# One Leucine and Its Neighbours: Questions on a Nanobody Interface

## The site before any swap

One leucine stands out on this target: three side chains from a single binder loop meet on it. The target is a DUF3870 domain-containing protein from Bacillota, and the binder is a nanobody. All structures and binding outcomes here are computed, not measured.

Target sequence: MYQDSTVYIIGDSKTSSNNPIMQKYNGFFIALVIDRDTHKIEDAECSSTIGLTSLFVKSLFAGKSMLEEEGILSEIEARYFGSSQKALMVAFKNASIKYKQIAGINLNV

Starting nanobody sequence: QVQLQESGGGLVQAGGSLRLSCAVSGITFSSLTNYWYRQAPGKQRELVAIITKDGLTKYADSAKGRFTISRDNTKNTVYLQMDNLKPEDTAVYYCNARRNFRDYWGQGTQVTVSS

Modelled complex:
């Protein structure tokens, strides 16, 4: 049971490109449960059909902070050697953009 | 009743330093994420710094390397140390805390940096 302060964010690997093929369907996403009060990632699951992959991906995100995006991206790059590595990174970046807007913590303004 | 009260603002010459304080009461301080915002005349309020309850900090590009956010759980106080101040740092500075989808704001403290 997640705390009432948590939100559910899905990021997909679709870029912001207007290319119709890239907008149609890419098949990879990351689901994050994030505590909006602390910005801590409480849970994560990717769109993998392999249970071990989902467990490993959870281990890369859970306990980390949405304020440490670059560190999380570096850890994916260093430790996740699946064919979906870049898709996972893009999906997380998109989730991060959505979350920062919802939480009102955009520091690049 | 939750109260945030800023202090430490004032007039300072460029290159100088100020330390802002934000005293928090009426809510459990150790569970909060704290923020500093600022608003210059004619501009939108902008986020300057964040500190989580676990001590993780993040800064806007305009503040990075010059400002340091910190907190003291024994005094229920959040600080913003501002060094190497520039005229463009002139603004009203607001502390903010968030919990359970609610924002709590202080009244603001004026910082004026003269050239």
């Amino acid at each position: 049971m997640y705390q009432d302060s948590t939100v559910y964010i899905i990021g997909d690997s679709k870029t912001s490109s207007n290319n119709p093929i890239m907008q149609k369907y890419n098949g990879f996403f990351i689901a994050l449960v994030i505590d909006r009060d602390t910005h801590k990632i409480e849970d994560a699951e990717c769109s993998s059909t392999i249970g071990l992959t989902s467990l490993f991906v959870k281990s890369l995100f859970a306990g980390k902070s949405m304020l440490e995006e670059e560190g999380i991206l570096s850890e994916i790059e260093a430790r996740y050697f699946g064919s979906s590595q870049k898709a996972l990174m893009v999906a997380f970046k998109n989730a991060s953009i959505k979350y920062k807007q919802i939480a009102g913590i955009n520091l690049n303004v | 009743q939750v109260q945030l009260q800023e202090s430490g603002g004032g007039l300072v010459q460029a290159g100088g330093s100020l330390r802002l304080s934000c005293a928090v009461s009426g809510i459990t301080f150790s569970s909060l994420t704290n923020y500093w915002y600022r608003q210059a005349p004619g501009k939108q309020r902008e986020l300057v710094a964040i500190i989580t309850k676990d001590g993780l900090t993040k800064y806007a590009d305009s503040a990075k390397g010059r400002f340091t956010i910190s907190r003291d759980n024994t005094k229920n106080t959040v600080y913003l140390q501002m060094d190497n101040l520039k005229p463009e740092d002139t603004a009203v500075y607001y502390c903010n805390a968030r919990r359970n989808f609610r924002d709590y704001w202080g009244q603001g403290t004026q910082v004026t940096v003269s050239s």

Residues are numbered sequentially along each chain. The leucine is target L67, touched by binder I50, L56 and K58 from CDR2. I50 and framework L47 also rest against target I105 and L107. In CDR1, the T33 side chain hydrogen-bonds to the backbone of target D37, and Y35 hydrogen-bonds to target H39. In CDR3, R98 reaches the backbone of target A103 and G104, N100 uses its own backbone to hydrogen-bond to D37, and F101 lies against target S5, V7 and R36.

The starting design is the first reference. Each trial is compared with the current reference, which changes only when a trial improves on it.

## CDR1 and CDR3 around D37

Problem: Trial 1 makes two swaps, T33H in CDR1 and F101W in CDR3. Does the pair help?

Solution: The pair brings a predicted loss, so the reference stays. H33 gives up the hydrogen bond to D37's backbone for one to T38's backbone, and also touches T38. W101 keeps R36 but leaves S5 and V7. The narrower contact of W101 may contribute, but the trial cannot separate the two swaps.

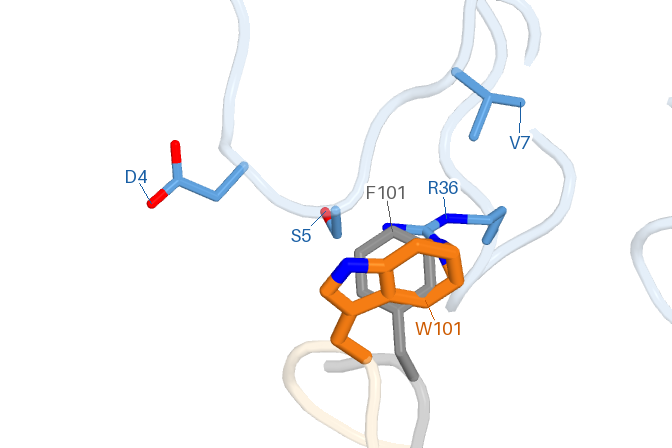
Close-up of F101W near target D4, S5, V7 and R36, with the old side chain gray, the new one orange and the target's residues blue. Here and below, any dashes link polar atoms that lie close in one sampled model; only those that persist from model to model count as bonds in the text.

Problem: Trial 2 swaps one CDR3 residue, N100K. N100 holds D37 through its backbone, so does its side chain matter?

Solution: N100K is expected to reduce affinity greatly, and it is not kept. The model finds no reliable placement for the variant, so the hydrogen bond to D37 cannot be counted on. A likely reason is that lysine brings length and positive charge to a spot near target R36, which is also positive.

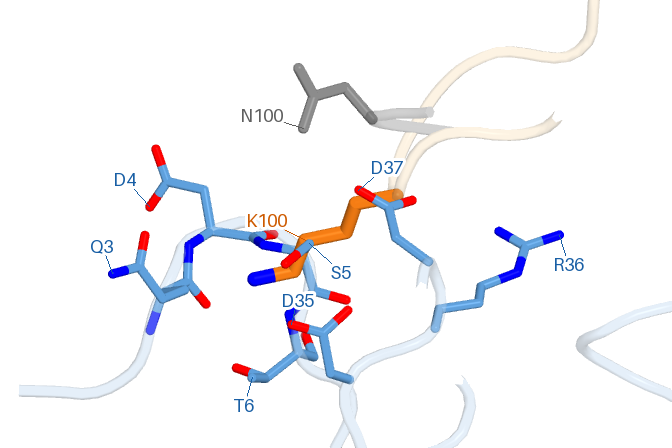
Close-up of N100K, laid onto the earlier design's pose, with target Q3, D4, S5, T6, D35, R36 and D37.

Problem: Trial 3 combines T33R in CDR1 with R99K in CDR3. At the start, R99 makes only marginal contact with D37. What happens?

Solution: A large predicted loss follows, and the reference is unchanged. No dependable pose emerges, so neither new side chain has contacts to interpret. Arginine is much bulkier than threonine and may not fit at position 33, though this trial alone cannot assign the blame.

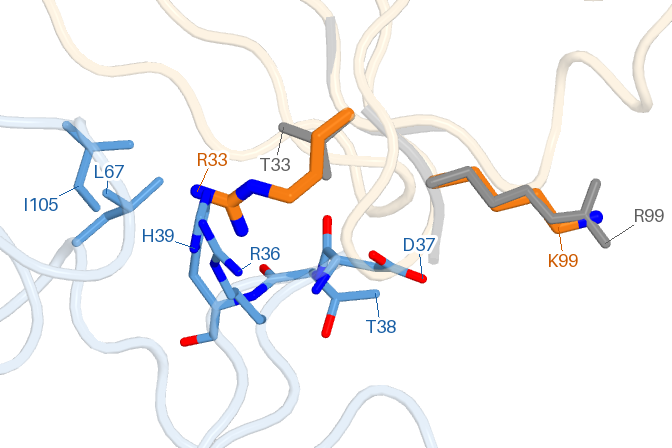
Close-up of T33R and R99K, laid onto the earlier design's pose, with target R36, D37, T38, H39, L67 and I105.

## CDR2 at L67, CDR3 at R36

Problem: Trial 4 pairs K58S in CDR2 with F101W in CDR3. How does this pair compare with the reference?

Solution: It is expected to enhance affinity, and both swaps carry forward. S58 still touches L67 despite being much smaller than lysine. W101 stays against V7 and R36, loses S5, and gains a side-chain hydrogen bond to the backbone of D4. That added bond is a plausible source of the gain, but the swaps are not tested apart. There are costs too: L56 leaves L67, keeping E68, and binder R98 now sits near the like-charged R36.

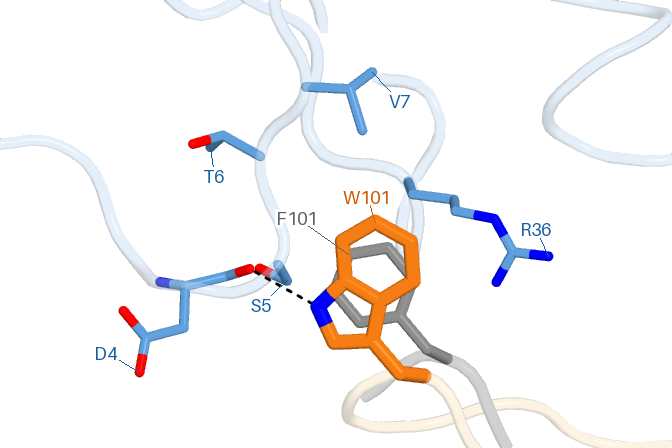
Close-up of F101W with target D4, S5, T6, V7 and R36.

Problem: Trial 5 reshapes CDR2 with L56I and S58N. Do a branched side chain and a larger polar one improve the fit?

Solution: Affinity is predicted to be essentially unchanged, so the swaps are not adopted. I56 touches S65, L67 and E68, where L56 touches only E68. N58 trades contact with L67's side chain for a hydrogen bond to its backbone, and reaches L107. Binder K53 also meets T38. These added contacts bring no clear predicted benefit.

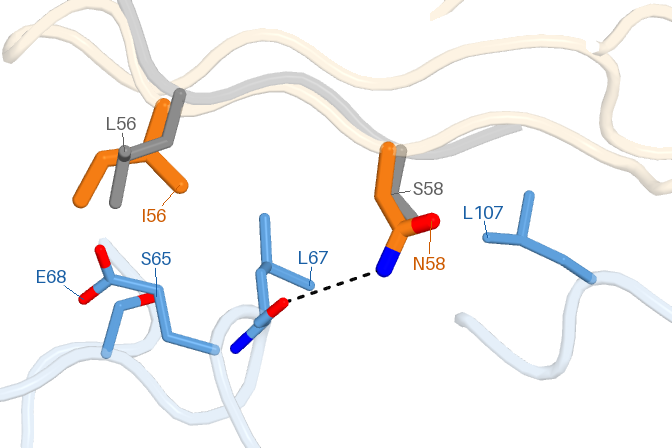
Close-up of L56I and S58N with target S65, L67, E68 and L107.

Problem: Trial 6 makes the single swap S58T, adding one methyl group beside L67. Is more surface better?

Solution: No, the model predicts a loss, and S58 remains. T58 keeps L67 and adds L107, while L56 regains L67. The contact list looks richer, so it does not explain the result.

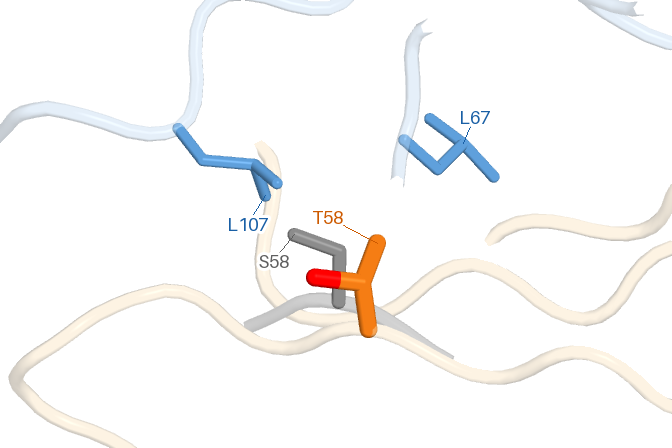
Close-up of S58T with target L67 and L107.

Problem: Trial 7 swaps L56S, replacing a greasy side chain with a small polar one. Can the rest of the loop compensate?

Solution: Apparently not: the predicted loss is large, and L56 stays. S56 has no lasting contact with the target, whereas L56 rests on E68. Elsewhere Y35 touches I105, K53 touches T38, and D54 forms a salt bridge with target K40. Losing leucine's nonpolar bulk probably outweighs these additions.

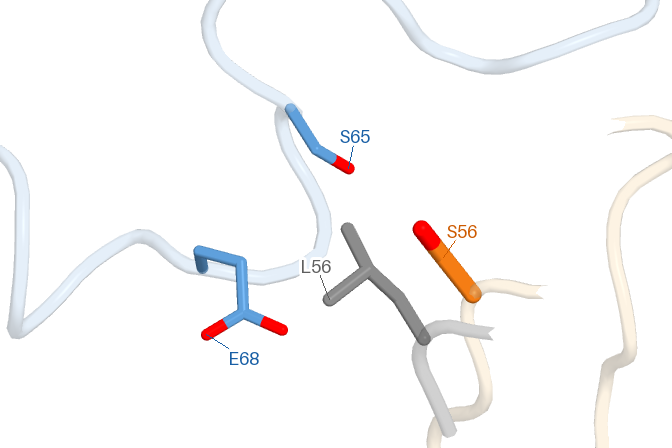
Close-up of L56S with target S65 and E68.

## CDR1 at D37 and the outlying loop positions

Problem: Trial 8 swaps T33L, exchanging a hydroxyl-bearing side chain for a purely nonpolar one. Does position 33 accept it?

Solution: T33L is expected to reduce affinity greatly, leaving the reference as it was. The variant has no trustworthy pose. Leucine's side chain cannot make the hydrogen bond that T33 gives to D37's backbone, which is a likely part of the problem.

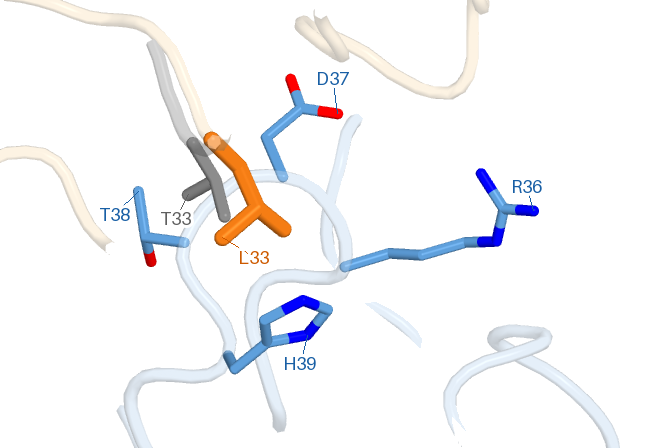
Close-up of T33L, laid onto the earlier design's pose, with target R36, D37, T38 and H39.

Problem: Trial 9 swaps D103E in CDR3, lengthening an acidic side chain that has no steady target contact. Does the extra length find a partner?

Solution: It does not, and the outcome is a predicted loss; D103 is retained. E103 also lacks a steady contact, and the only listed change is that L56 regains L67. The contacts leave the loss unexplained.

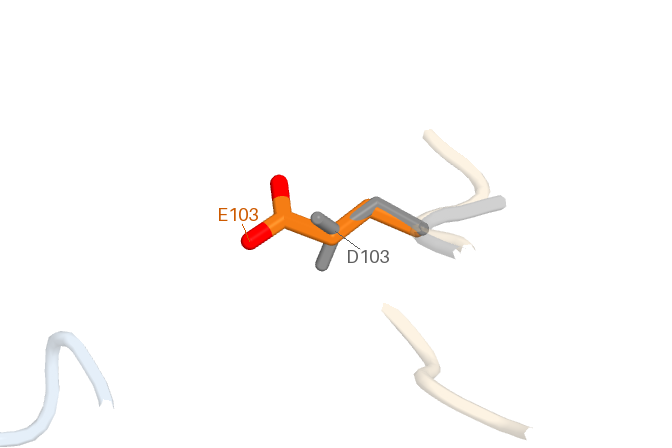
Close-up of D103E, with no target residue close enough to be drawn.

Problem: Trial 10 swaps T57I in CDR2, making a side chain without steady target contact more greasy. Is that useful?

Solution: The swap is expected to reduce affinity, so T57 stays. I57 gains no contact of its own, although K53 meets T38 and L56 meets L67. Here too the contacts offer no explanation.

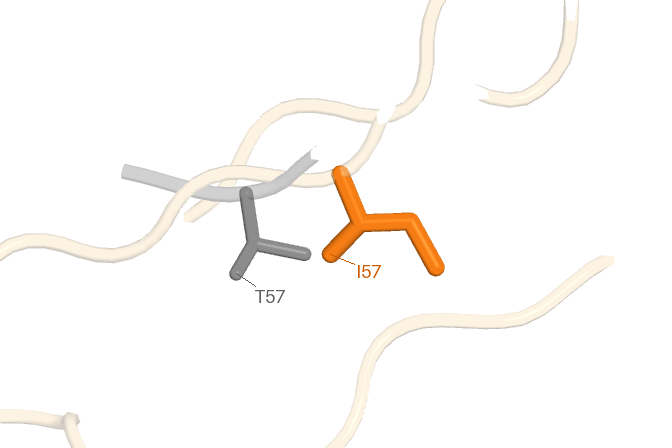
Close-up of T57I, with no target residue close enough to be drawn.

Problem: Trial 11 swaps T33S, which keeps the hydroxyl and removes a methyl group. Is the hydrogen bond enough?

Solution: Not by this prediction, which is a loss; T33 stays. S33 still hydrogen-bonds to D37's backbone. K53 gains T38, L56 gains L67, A60 gains L107, and R98 is no longer close to R36. With so much kept or added, the missing methyl group is the most direct suspect, but the contacts do not prove it.

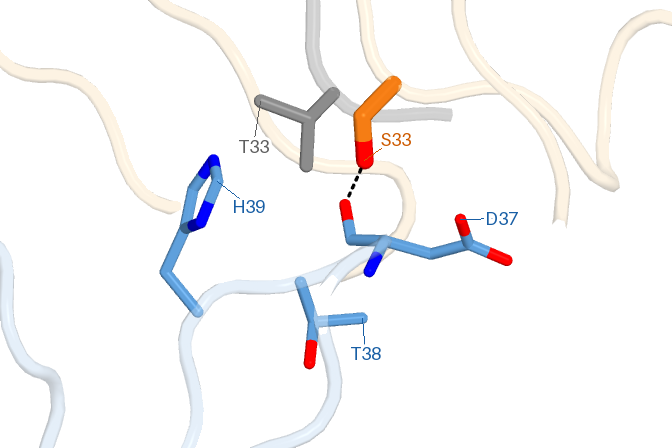
Close-up of T33S with target D37, T38 and H39.

## CDR2 beside E68, CDR3 beside D37

Problem: Trial 12 swaps L56D, placing an acid where leucine rests on target E68. Can nearby K40 make this worthwhile?

Solution: A loss is predicted, and L56 is kept. D56 only grazes K40 and S65 and no longer rests on E68. T52 and K53 gain T38, and D54 gains K40. The new negative charge near acidic E68, together with the lost nonpolar bulk, probably counts against the swap.

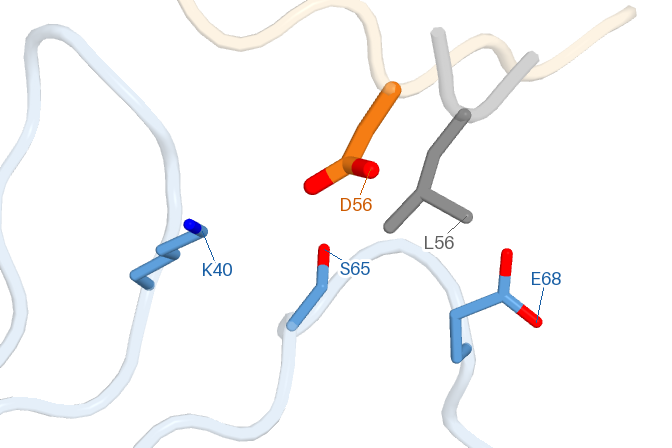
Close-up of L56D with target K40, S65 and E68.

Problem: Trial 13 combines S58R in CDR2 with R99Y in CDR3. Can larger side chains at both places work together?

Solution: The model predicts a large loss, and neither swap is kept. No convincing pose is found, so contacts cannot show which one does the damage. Positive charge alone is a poor explanation for position 58, since the starting design carries lysine there; arginine's bulk may matter.

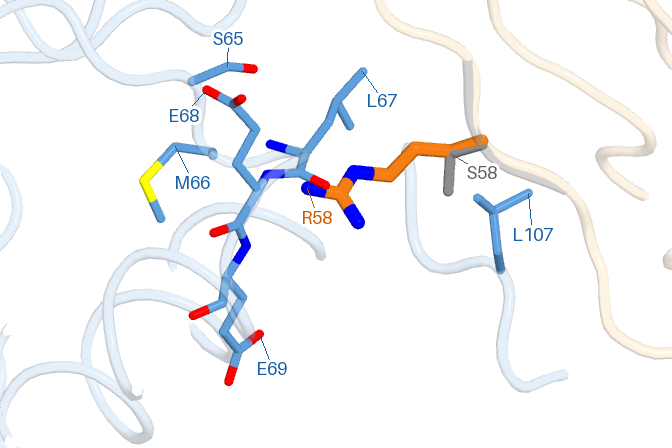
Close-up of S58R, laid onto the earlier design's pose, with target S65, M66, L67, E68, E69 and L107.

## CDR1 behind the contacts, CDR3 at its tip

Problem: Trial 14 swaps N34M in CDR1, next to T33 but without steady target contact. Can a residue that does not touch the target matter?

Solution: Yes, by prediction: N34M is expected to enhance affinity, and M34 joins the reference. M34 makes no steady target contact either, and no other contact change is listed. Any benefit may come indirectly, through the binder itself, but the contacts do not show how.

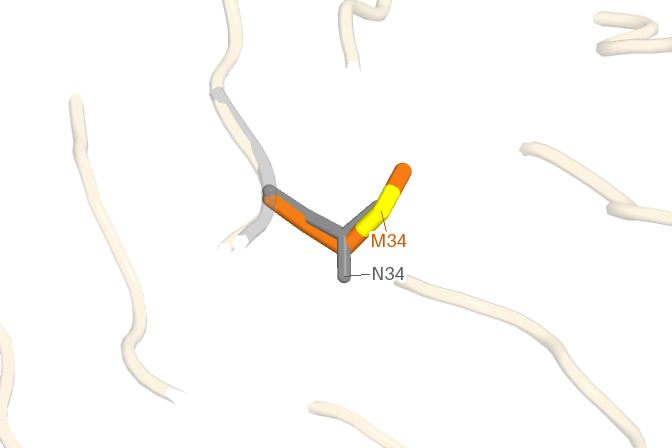
Close-up of N34M, with no target residue close enough to be drawn.

Problem: Trial 15 tests R99K alone, keeping the positive charge near D37. Does it matter which basic residue sits there?

Solution: Hardly, since predicted affinity stays about level; R99 is retained. K99 makes the same marginal contact with D37, which fits the preserved charge. The result also makes T33R the likelier source of the trouble in trial 3, although the reference has changed since then.

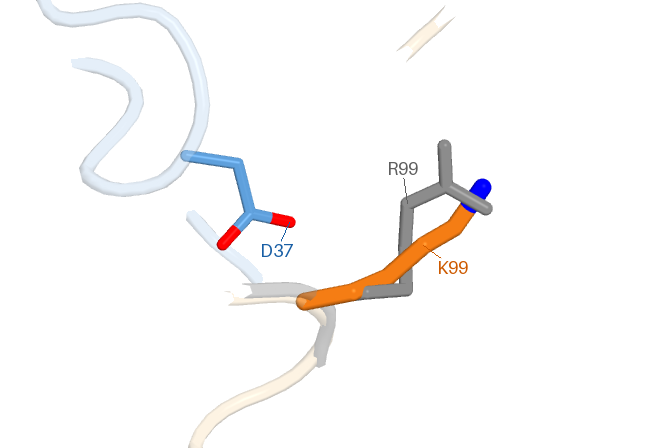
Close-up of R99K with target D37.

Problem: Trial 16 swaps N100G, removing nearly the whole side chain. What becomes of the backbone contact?

Solution: The predicted affinity is much the same, and N100 stays. G100 keeps its backbone hydrogen bond to D37 and adds one to R36. W101, however, loses its hydrogen bond to D4 and its contact with V7. The gain and losses may roughly balance.

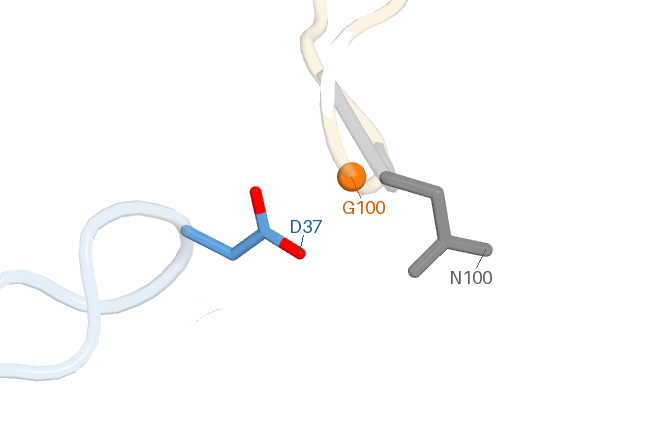
Close-up of N100G with target D37.

## What this target wants

The best design carries K58S, F101W and N34M, and is predicted to bind far better than the start. Confidence in its modelled interface is moderate.

Final nanobody sequence: QVQLQESGGGLVQAGGSLRLSCAVSGITFSSLTMYWYRQAPGKQRELVAIITKDGLTSYADSAKGRFTISRDNTKNTVYLQMDNLKPEDTAVYYCNARRNWRDYWGQGTQVTVSS

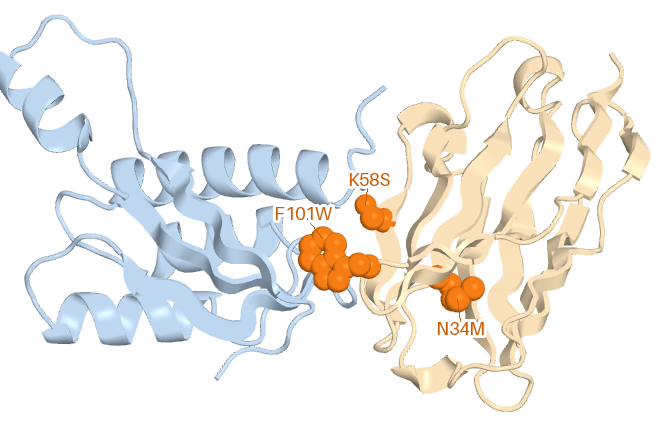
The whole final complex, with the target pale blue, the binder pale orange and the side chains that differ from the start as orange spheres.

The predictions favor threonine at binder position 33, with its hydrogen bond to D37's backbone. Serine and leucine each lose alone, and histidine and arginine lose in pairs. At 56, facing E68 and L67, they favor a nonpolar side chain: serine and aspartate lose, while isoleucine holds level alongside S58N.

At 58, beside L67, small serine is the best supported choice, though it arrives together with F101W. Threonine loses there, and arginine fails in a pair. Tryptophan at 101 can reach D4, V7 and R36, but its record depends on its partners: a loss with T33H, a gain with K58S.

At 100, the backbone bond to D37 matters more than the side chain; glycine is tolerated, lysine is not. At 99, either basic residue serves. Methionine at 34 is favored, while D103 and T57 are best left alone, for reasons the contacts do not reveal.

L47 and I50 against I105 and L107, Y35 at H39, and R98 at the backbone of A103 and G104 complete the modelled interface. They are never swapped, so keeping them is sensible but untested. Above all, extra contacts alone are no guarantee of a predicted gain.